The target was a GntR-family transcriptional regulator from the Terrabacteria group, possibly a single domain of the full protein. The binding site combined its N-terminus with two helices and the loop between them, and the binder was a 69-residue helical miniprotein.

Target sequence: MFLLNLQSKIPLQEQIKNQMIRFIEVGILKEEDRLPSIRQLAQDNGINPNTVMKAYSELEKQGFVYNVPKKGVYVAKINVQQSLESEILNFLRPFQKNGMKQEQLEAIIQKLYREEKNA

Starting binder sequence: DMRRILRNLRAARTDINIKMVGVTLLAAIAKGPPTPEKLRIYREFLRVARAKGIDPAEVRRYFEKWRAQ

Backbone model:
């Protein structure tokens, strides 16, 4: 099921999570589709079921999937507003890491909206 | 491991699982240089996907999207 790198510093549950997100992004896993069972996925990849469980739990925490007791784990509906917010945060994060202060960003945002008002 | 992924493809029952395993197999084949073993595995992928009613071209299109990210 997954192409896992046991030599990677990235934990196996993170690798599983990231590959599942990619399957959702490319459209193999669509909104409301049921994910493979934890047991089947662990067996197919020769890994501990707890590792798959942790990956599915993290996907749920991040809003990619939701659990239905006794039925399984399903792909969540993706909110367009939440997706846009995530894209903006990811764009801004390198500037924060490189030392941009909150006040600088706020000033740039204010300038953006003031320029719109003068148009 | 390409051989494990191929076994998983043969065992897959749903269209979703066949497509996911198929993309993973193509990703494994695409790593590194071509070899006679990879060619044999690719031919087997074509045969297995068709036998299960999945168009191999559809799986290749998903793989191209998957790798382009």
């Amino acid at each position: 099921m997954f192409l896992l790198n046991l030599q990677s510093k990235i934990p196996l549950q993170e690798q599983i999570k990231n590959q599942m997100i990619r399957f959702i992004e490319v459209g193999i896993l669509k909104e409301e589709d049921r994910l493979p069972s934890i047991r089947q996925l662990a067996q197919d990849n020769g890994i501990n079921p707890n590792t798959v469980m942790k990956a599915y739990s993290e996907l749920e925490k991040q809003g990619f999937v939701y659990n239905v007791p006794k039925k399984g784990v399903y792909v969540a509906k993706i909110n367009v507003q939440q997706s846009l917010e995530s894209e903006i945060l990811n764009f801004l994060r390198p500037f924060q890491k490189n030392g941009m202060k909150q006040e600088q960003l706020e000033a740039i945002i204010q300038k953006l909206y003031r320029e719109e008002k003068n148009a | 491991d390409m051989r494990r992924i191929l076994r998983n493809l043969r065992a897959a029952r749903t269209d979703i699982n066949i497509k996911m395993v198929g993309v993973t197999l193509l990703a494994a084949i695409a790593k590194g240089p071509p070899t006679p073993e990879k060619l044999r595995i690719y031919r087997e992928f074509l045969r297995v996907a068709r036998a299960k009613g999945i168009d191999p071209a559809e799986v290749r299109r998903y793989f191209e999207k998957w790798r382009a990210q």

Binder helix 2 lay across a hydrophobic surface formed by target Met1, Phe2, Leu3, Phe23, Ile28, Leu29 and Pro36. Helix 4 met the target between Arg22 and Ile28, while helix 1 made hydrogen bonds to target Asp44 and Asn45. All structures and effects on binding came from computational prediction, and none was measured. Each candidate was made from, and compared with, the best design so far, termed the parent.

## Candidate 1

The replacement K19Y gave a poorer predicted binder. Lys19, on binder helix 2, rested against target Ile28, and tyrosine did the same. The ring thus found no new partner in exchange for the lost charge, although the contacts did not reveal why it was disfavoured.

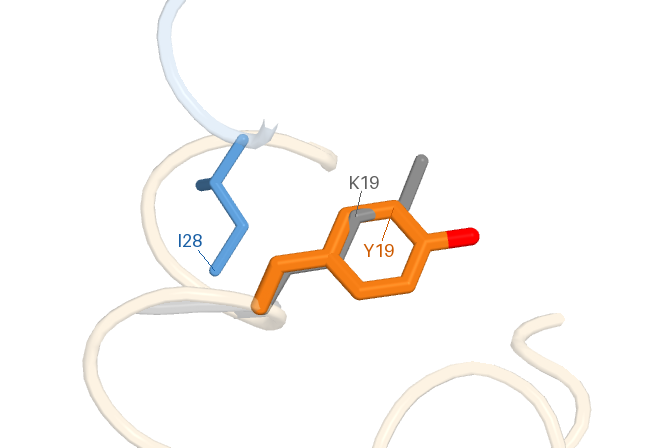
K19Y beside target Ile28, with the old side chain in gray, the new one in orange and the target in blue. In every panel, a dashed line is a polar contact in that particular model; only those that persist from model to model count as bonds in the text.

## Candidate 2

With Y62D+W66F, the design was far less likely to bind, by the model. On the parent's helix 4, Tyr62 covered target Val26, Gly27 and Ile28, while Trp66 lay against target Arg22 and Phe23. The variant could not be placed reliably. A carboxylate would suit this nonpolar patch poorly, but the smaller ring at position 66 may also have contributed.

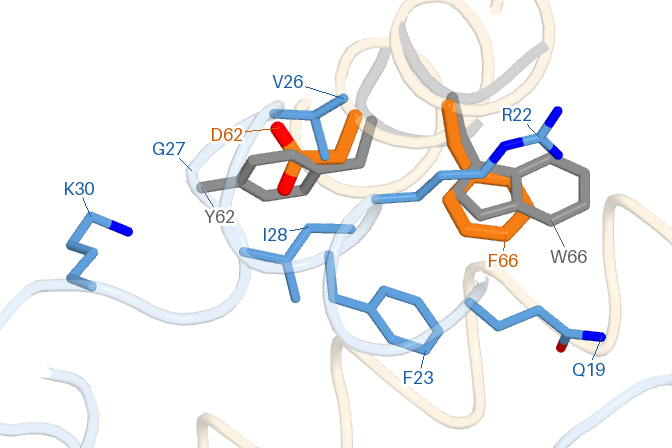
Y62D+W66F with target Arg22, Phe23 and Val26 to Ile28.

## Candidate 3

T24W was markedly inferior by the score. Binder Thr24 had nestled against the target's first three residues and hydrogen-bonded to the Met1 backbone. With tryptophan, no dependable complex emerged, probably because the indole was too large for this space and lacked the threonine hydroxyl.

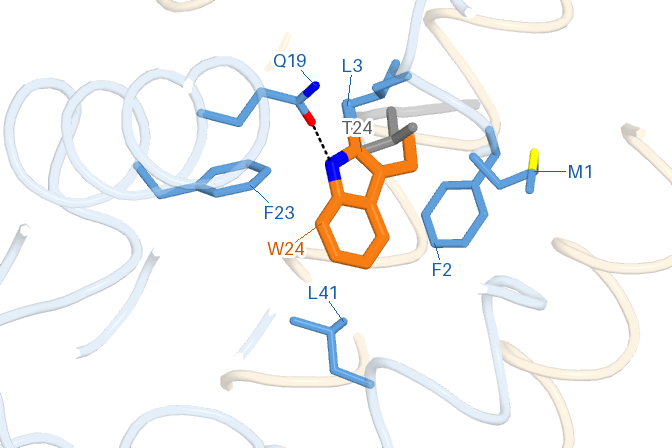
T24W among target Met1, Phe2, Leu3 and Phe23.

## Candidate 4

The model judged K65I+Q69W less likely to bind. Isoleucine preserved the contact of binder Lys65 with target Val26. At the binder's C-terminus, where glutamine had only grazed the target, tryptophan lay against target Arg22 and Glu25 and hydrogen-bonded to Arg22 through its backbone. These added contacts left the decline unexplained.

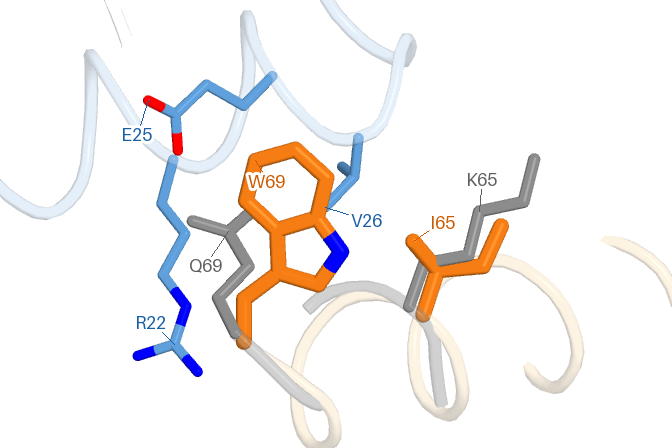
K65I+Q69W near target Arg22, Glu25 and Val26.

## Candidate 5

R4L+Y62G produced a much poorer predicted binder, whose position on the target was uncertain. Leucine could not reproduce the hydrogen bonds from binder Arg4 to target Asn45 and the Asp44 backbone. Glycine removed the ring that covered target Val26 to Ile28, and it also tends to destabilise helices. Either replacement could have been responsible.

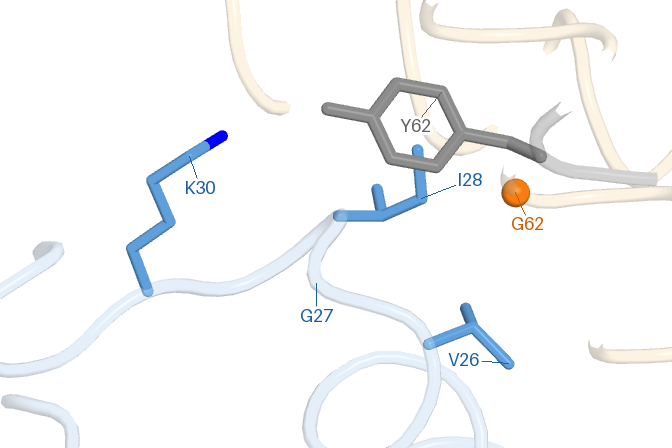
Y62G opposite target Val26, Gly27, Ile28 and Lys30.

## Candidate 6

By the score, I16N+K31V+K65M was inferior to the parent. Binder Asn16 formed a hydrogen bond with target Asp33, against which isoleucine had packed. Position 31 still only brushed target Leu3, and Met65 kept the contact with target Val26. The new bond may not have repaid the loss of hydrophobic packing, though its effect was not isolated.

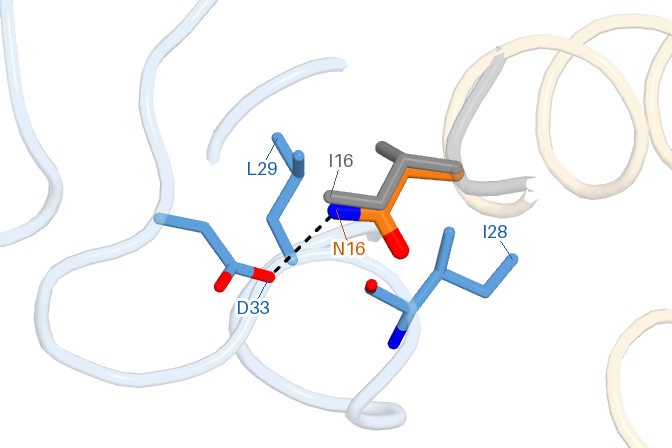
I16N with target Ile28, Leu29 and Asp33.

## Candidate 7

Y62K alone made binding much less likely, by the model, and left no well-defined binding mode. This showed that binder Tyr62 mattered in its own right. A flexible, charged chain was presumably a poor substitute for a flat ring over target Val26, Gly27 and Ile28.

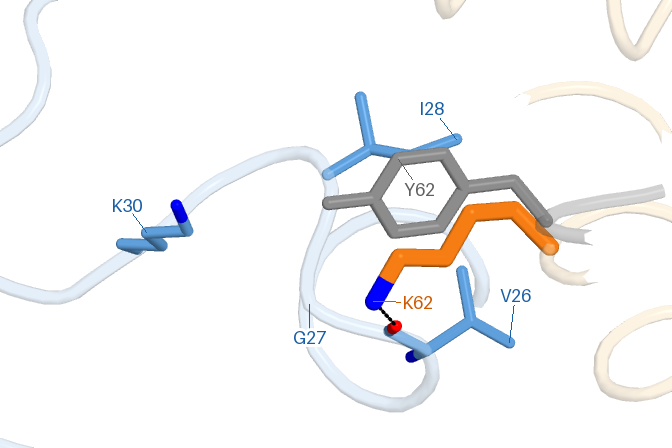
Y62K facing target Val26 to Ile28 and Lys30.

## Candidate 8

K19H+K31W+Y62F yielded a poorer predicted binder. His19 stayed on target Ile28 and Phe62 retained the packing of the tyrosine, but Trp31 found no stable partner. Elsewhere, binder Arg4 lost its bond to the target Asp44 backbone. The decline was milder than with Y62K, suggesting that a six-membered aromatic ring supplied much of what position 62 required.

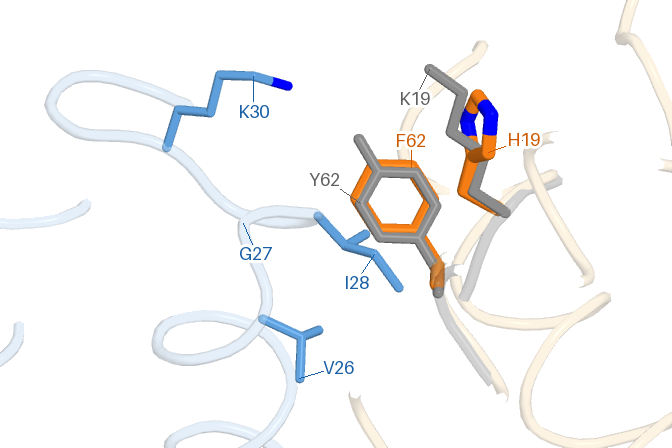
K19H+Y62F around target Val26, Gly27 and Ile28.

## Candidate 9

Y62L+W66D proved far inferior by the score, and the model could not settle on a complex. Both aromatic contacts of binder helix 4 had been removed. Leucine was still hydrophobic, and aspartate might in principle have paired with target Arg22, but together they apparently could not replace the broad ring surfaces.

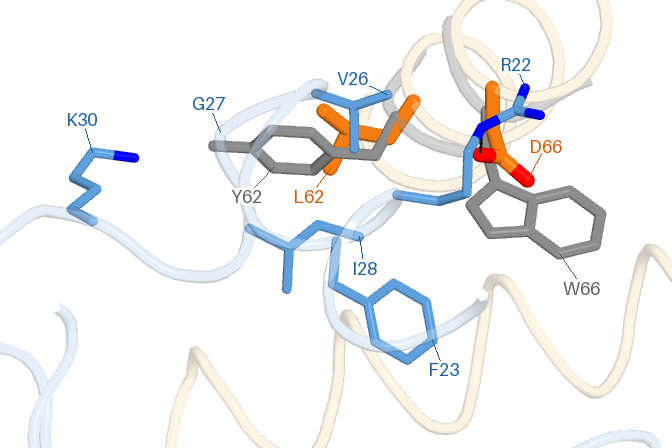
Y62L+W66D with target Arg22, Phe23 and Val26 to Ile28.

## Candidate 10

A much poorer predicted binder resulted from M20E+V21W. In the parent, Met20 sat among target Phe23, Leu29 and Pro36, and Val21 touched target Met1. The variant had no trustworthy placement, plausibly because it put a charge in a hydrophobic hollow, crowded the target's N-terminus, or both.

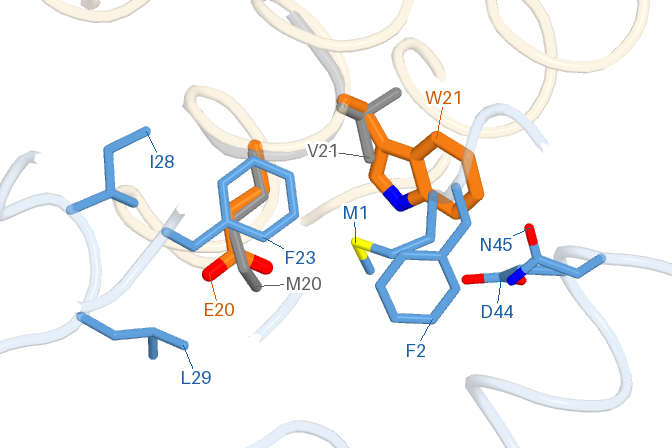
M20E+V21W laid onto the parent's pose, near target Met1, Phe2, Phe23 and Leu29.

## Candidate 11

According to the model, K19E+W66Q was far less likely to bind. Its contacts could not be assigned with confidence. Glutamate reversed the charge beside target Ile28, and glutamine removed the indole that had lain against target Arg22 and Phe23, so the two effects could not be separated.

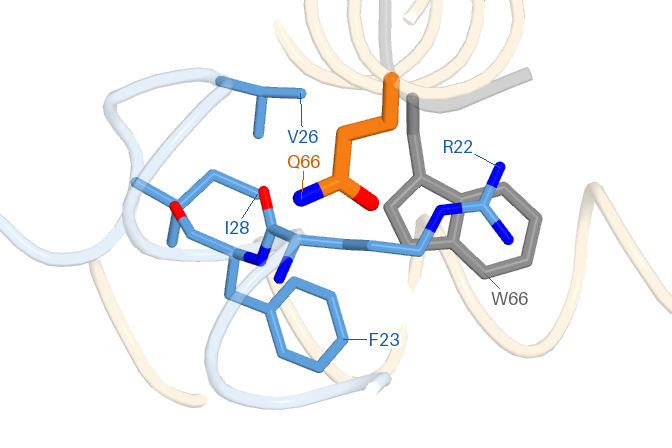
W66Q superimposed on the parent's pose, with target Arg22, Phe23, Val26 and Ile28.

## Candidate 12

T24I+K31S+W66Y was inferior by the score. Binder Ile24 reached target Phe23 but gave up the hydrogen bond to the Met1 backbone, Ser31 made no lasting contact, and Tyr66 kept the partners of tryptophan. Binder Gln69 also engaged target Arg22, while Arg4 lost its bond to target Asn45. The lost hydrogen bonds may have outweighed the gains.

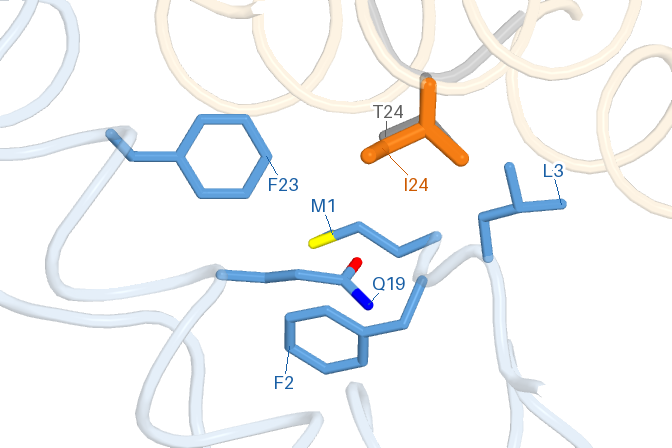
T24I beside target Met1, Phe2, Leu3 and Phe23.

## Candidate 13

N17Y+A27E gave a better predicted binder and became the parent. Binder Asn17 had touched only target Met1, whereas tyrosine lay against Phe2, Pro36, Gln40 and Asp44 and hydrogen-bonded to Asp44. Glu27 packed against target Leu3, which alanine had scarcely reached.

Elsewhere, binder Ile16 and Met20 gained contacts with target Leu29 and Met20, respectively, and Tyr62 bonded to target Lys30, although Arg4 lost its bond to target Asn45. A ring tipped with a hydroxyl seemed well suited to the partly polar surface facing position 17, but the improvement belonged to the pair of replacements.

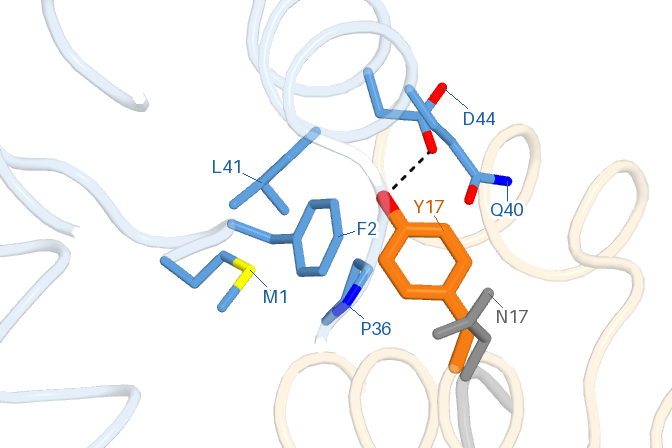
N17Y among target Phe2, Pro36, Gln40 and Asp44.

## Candidate 14

Against the new parent, Y17R was greatly inferior by the score. Arginine formed a salt bridge with target Asp44 and touched Met1 and Gln40, but no longer covered Phe2 or Pro36. Binder Trp66 also lost a contact with target Val26. The packing of the ring therefore appeared more valuable here than a complementary charge.

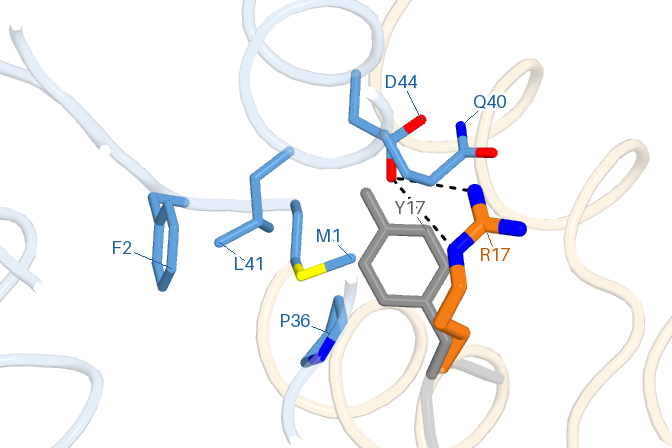
Y17R with target Met1, Pro36, Gln40 and Asp44.

## Candidate 15

R4Q+Y17L+K19Y lowered the modelled likelihood of binding. Binder Gln4 lost the bond that arginine had made to the target Asp44 backbone, and Leu17 retained only target Pro36, lacking both the reach and the hydroxyl of tyrosine. Tyr19 stayed on target Ile28 but had already been unfavourable alone, so all three replacements may have contributed.

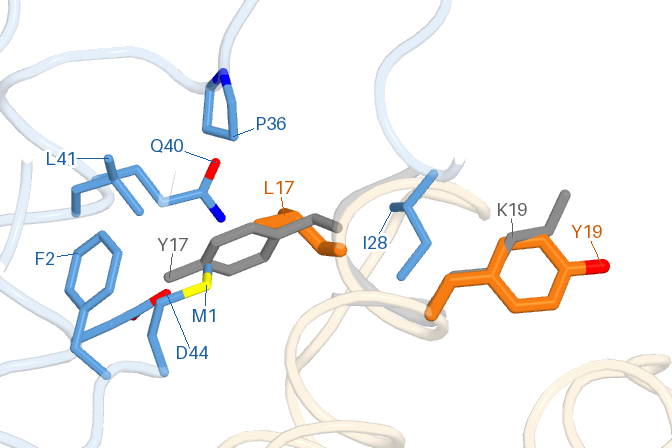
Y17L+K19Y near target Ile28, Pro36, Gln40 and Asp44.

## Candidate 16

M2L was superior by the score and was carried forward. Neither methionine nor leucine at this position on binder helix 1 made persistent contact with the target. Binder Arg4 regained its bond to target Asn45, while Trp66 lost contact with target Val26. The benefit was presumably indirect, and the contacts did not establish its cause.

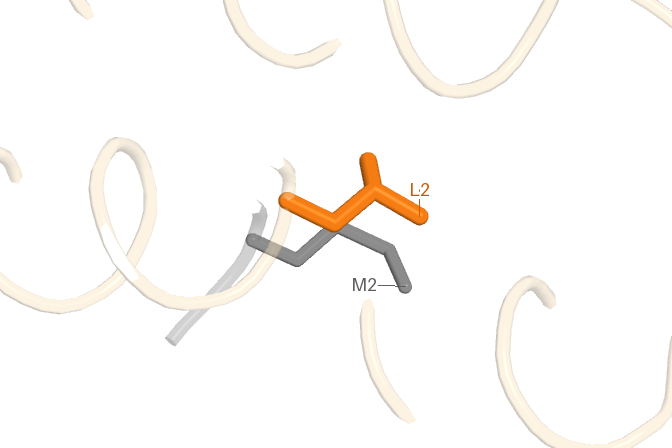
M2L on the binder, with no target residue close enough to be drawn.

## Candidate 17

Y62W made a far poorer predicted binder, with no reliable arrangement on the target. The parent's Tyr62 both covered target Val26 to Ile28 and hydrogen-bonded to Lys30. Aromatic character alone was evidently insufficient, and the larger indole probably did not fit where tyrosine and phenylalanine had.

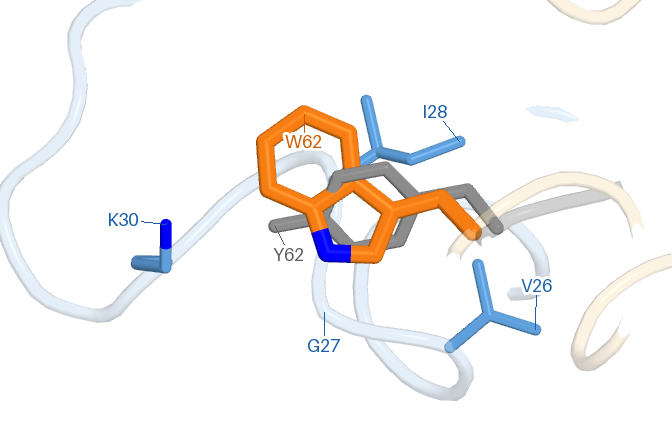
Y62W against target Val26, Gly27, Ile28 and Lys30.

## Candidate 18

I5V+K31R+Q69S was more likely to bind, by the model, and was retained. Binder Arg31 packed against target Leu3, which lysine had only skimmed, while position 5 remained at the margin of that residue. Ser69 gave up the hydrogen bond that the parent's glutamine made to target Glu25. Binder Asn8 also moved its hydrogen bond from the backbone of target Asp44 to that of Met1. Better coverage of Leu3 was a plausible cause, although no replacement was tested alone.

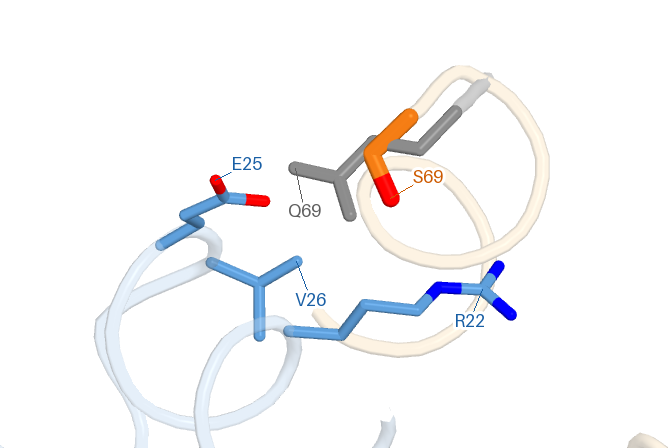
Q69S beside target Arg22, Glu25 and Val26.

## The resulting design and the preferences of the site

Candidate 18 was the best design overall. It carried M2L+I5V+N17Y+A27E+K31R+Q69S, had a confidently modelled interface, and was a far better predicted binder than the starting design.

Final binder sequence: DLRRVLRNLRAARTDIYIKMVGVTLLEAIARGPPTPEKLRIYREFLRVARAKGIDPAEVRRYFEKWRAS

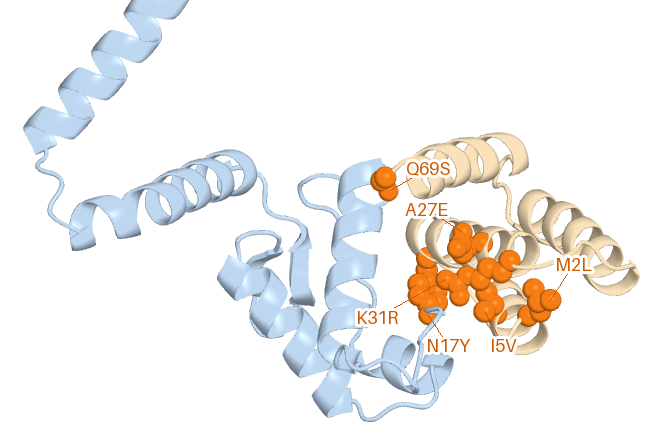
The whole final complex, with the target in pale blue, the binder in pale orange and side chains that differ from the start as orange spheres.

The predictions favoured a hydrophobic centre on binder helix 2, with Met20, Val21 and Val23 against the surface around target Met1 and Phe23. Beside it, position 24 was best served by the small threonine, which could bond to the target's N-terminal backbone. Aromatic side chains flanked this centre: Tyr17 spanned target Pro36 and Asp44, Tyr62 covered target Val26 to Ile28, and Trp66 met target Arg22 and Phe23. At the rim, the preferred design kept Ile16, Lys19 and Lys65, used Arg4 and Asn8 for hydrogen bonds to the target backbone, and laid the long side chains of Glu27 and Arg31 against target Leu3.

The predictions argued most directly against tryptophan at binder positions 24 and 62, lysine at 62, arginine at 17 and, less strongly, tyrosine at 19. Combinations that put a charge at position 20 or removed the aromatic ring at 66 also fared very poorly. Overall, they favoured rings of matching size and intact hydrophobic packing over a new hydrogen bond or salt bridge gained at their expense.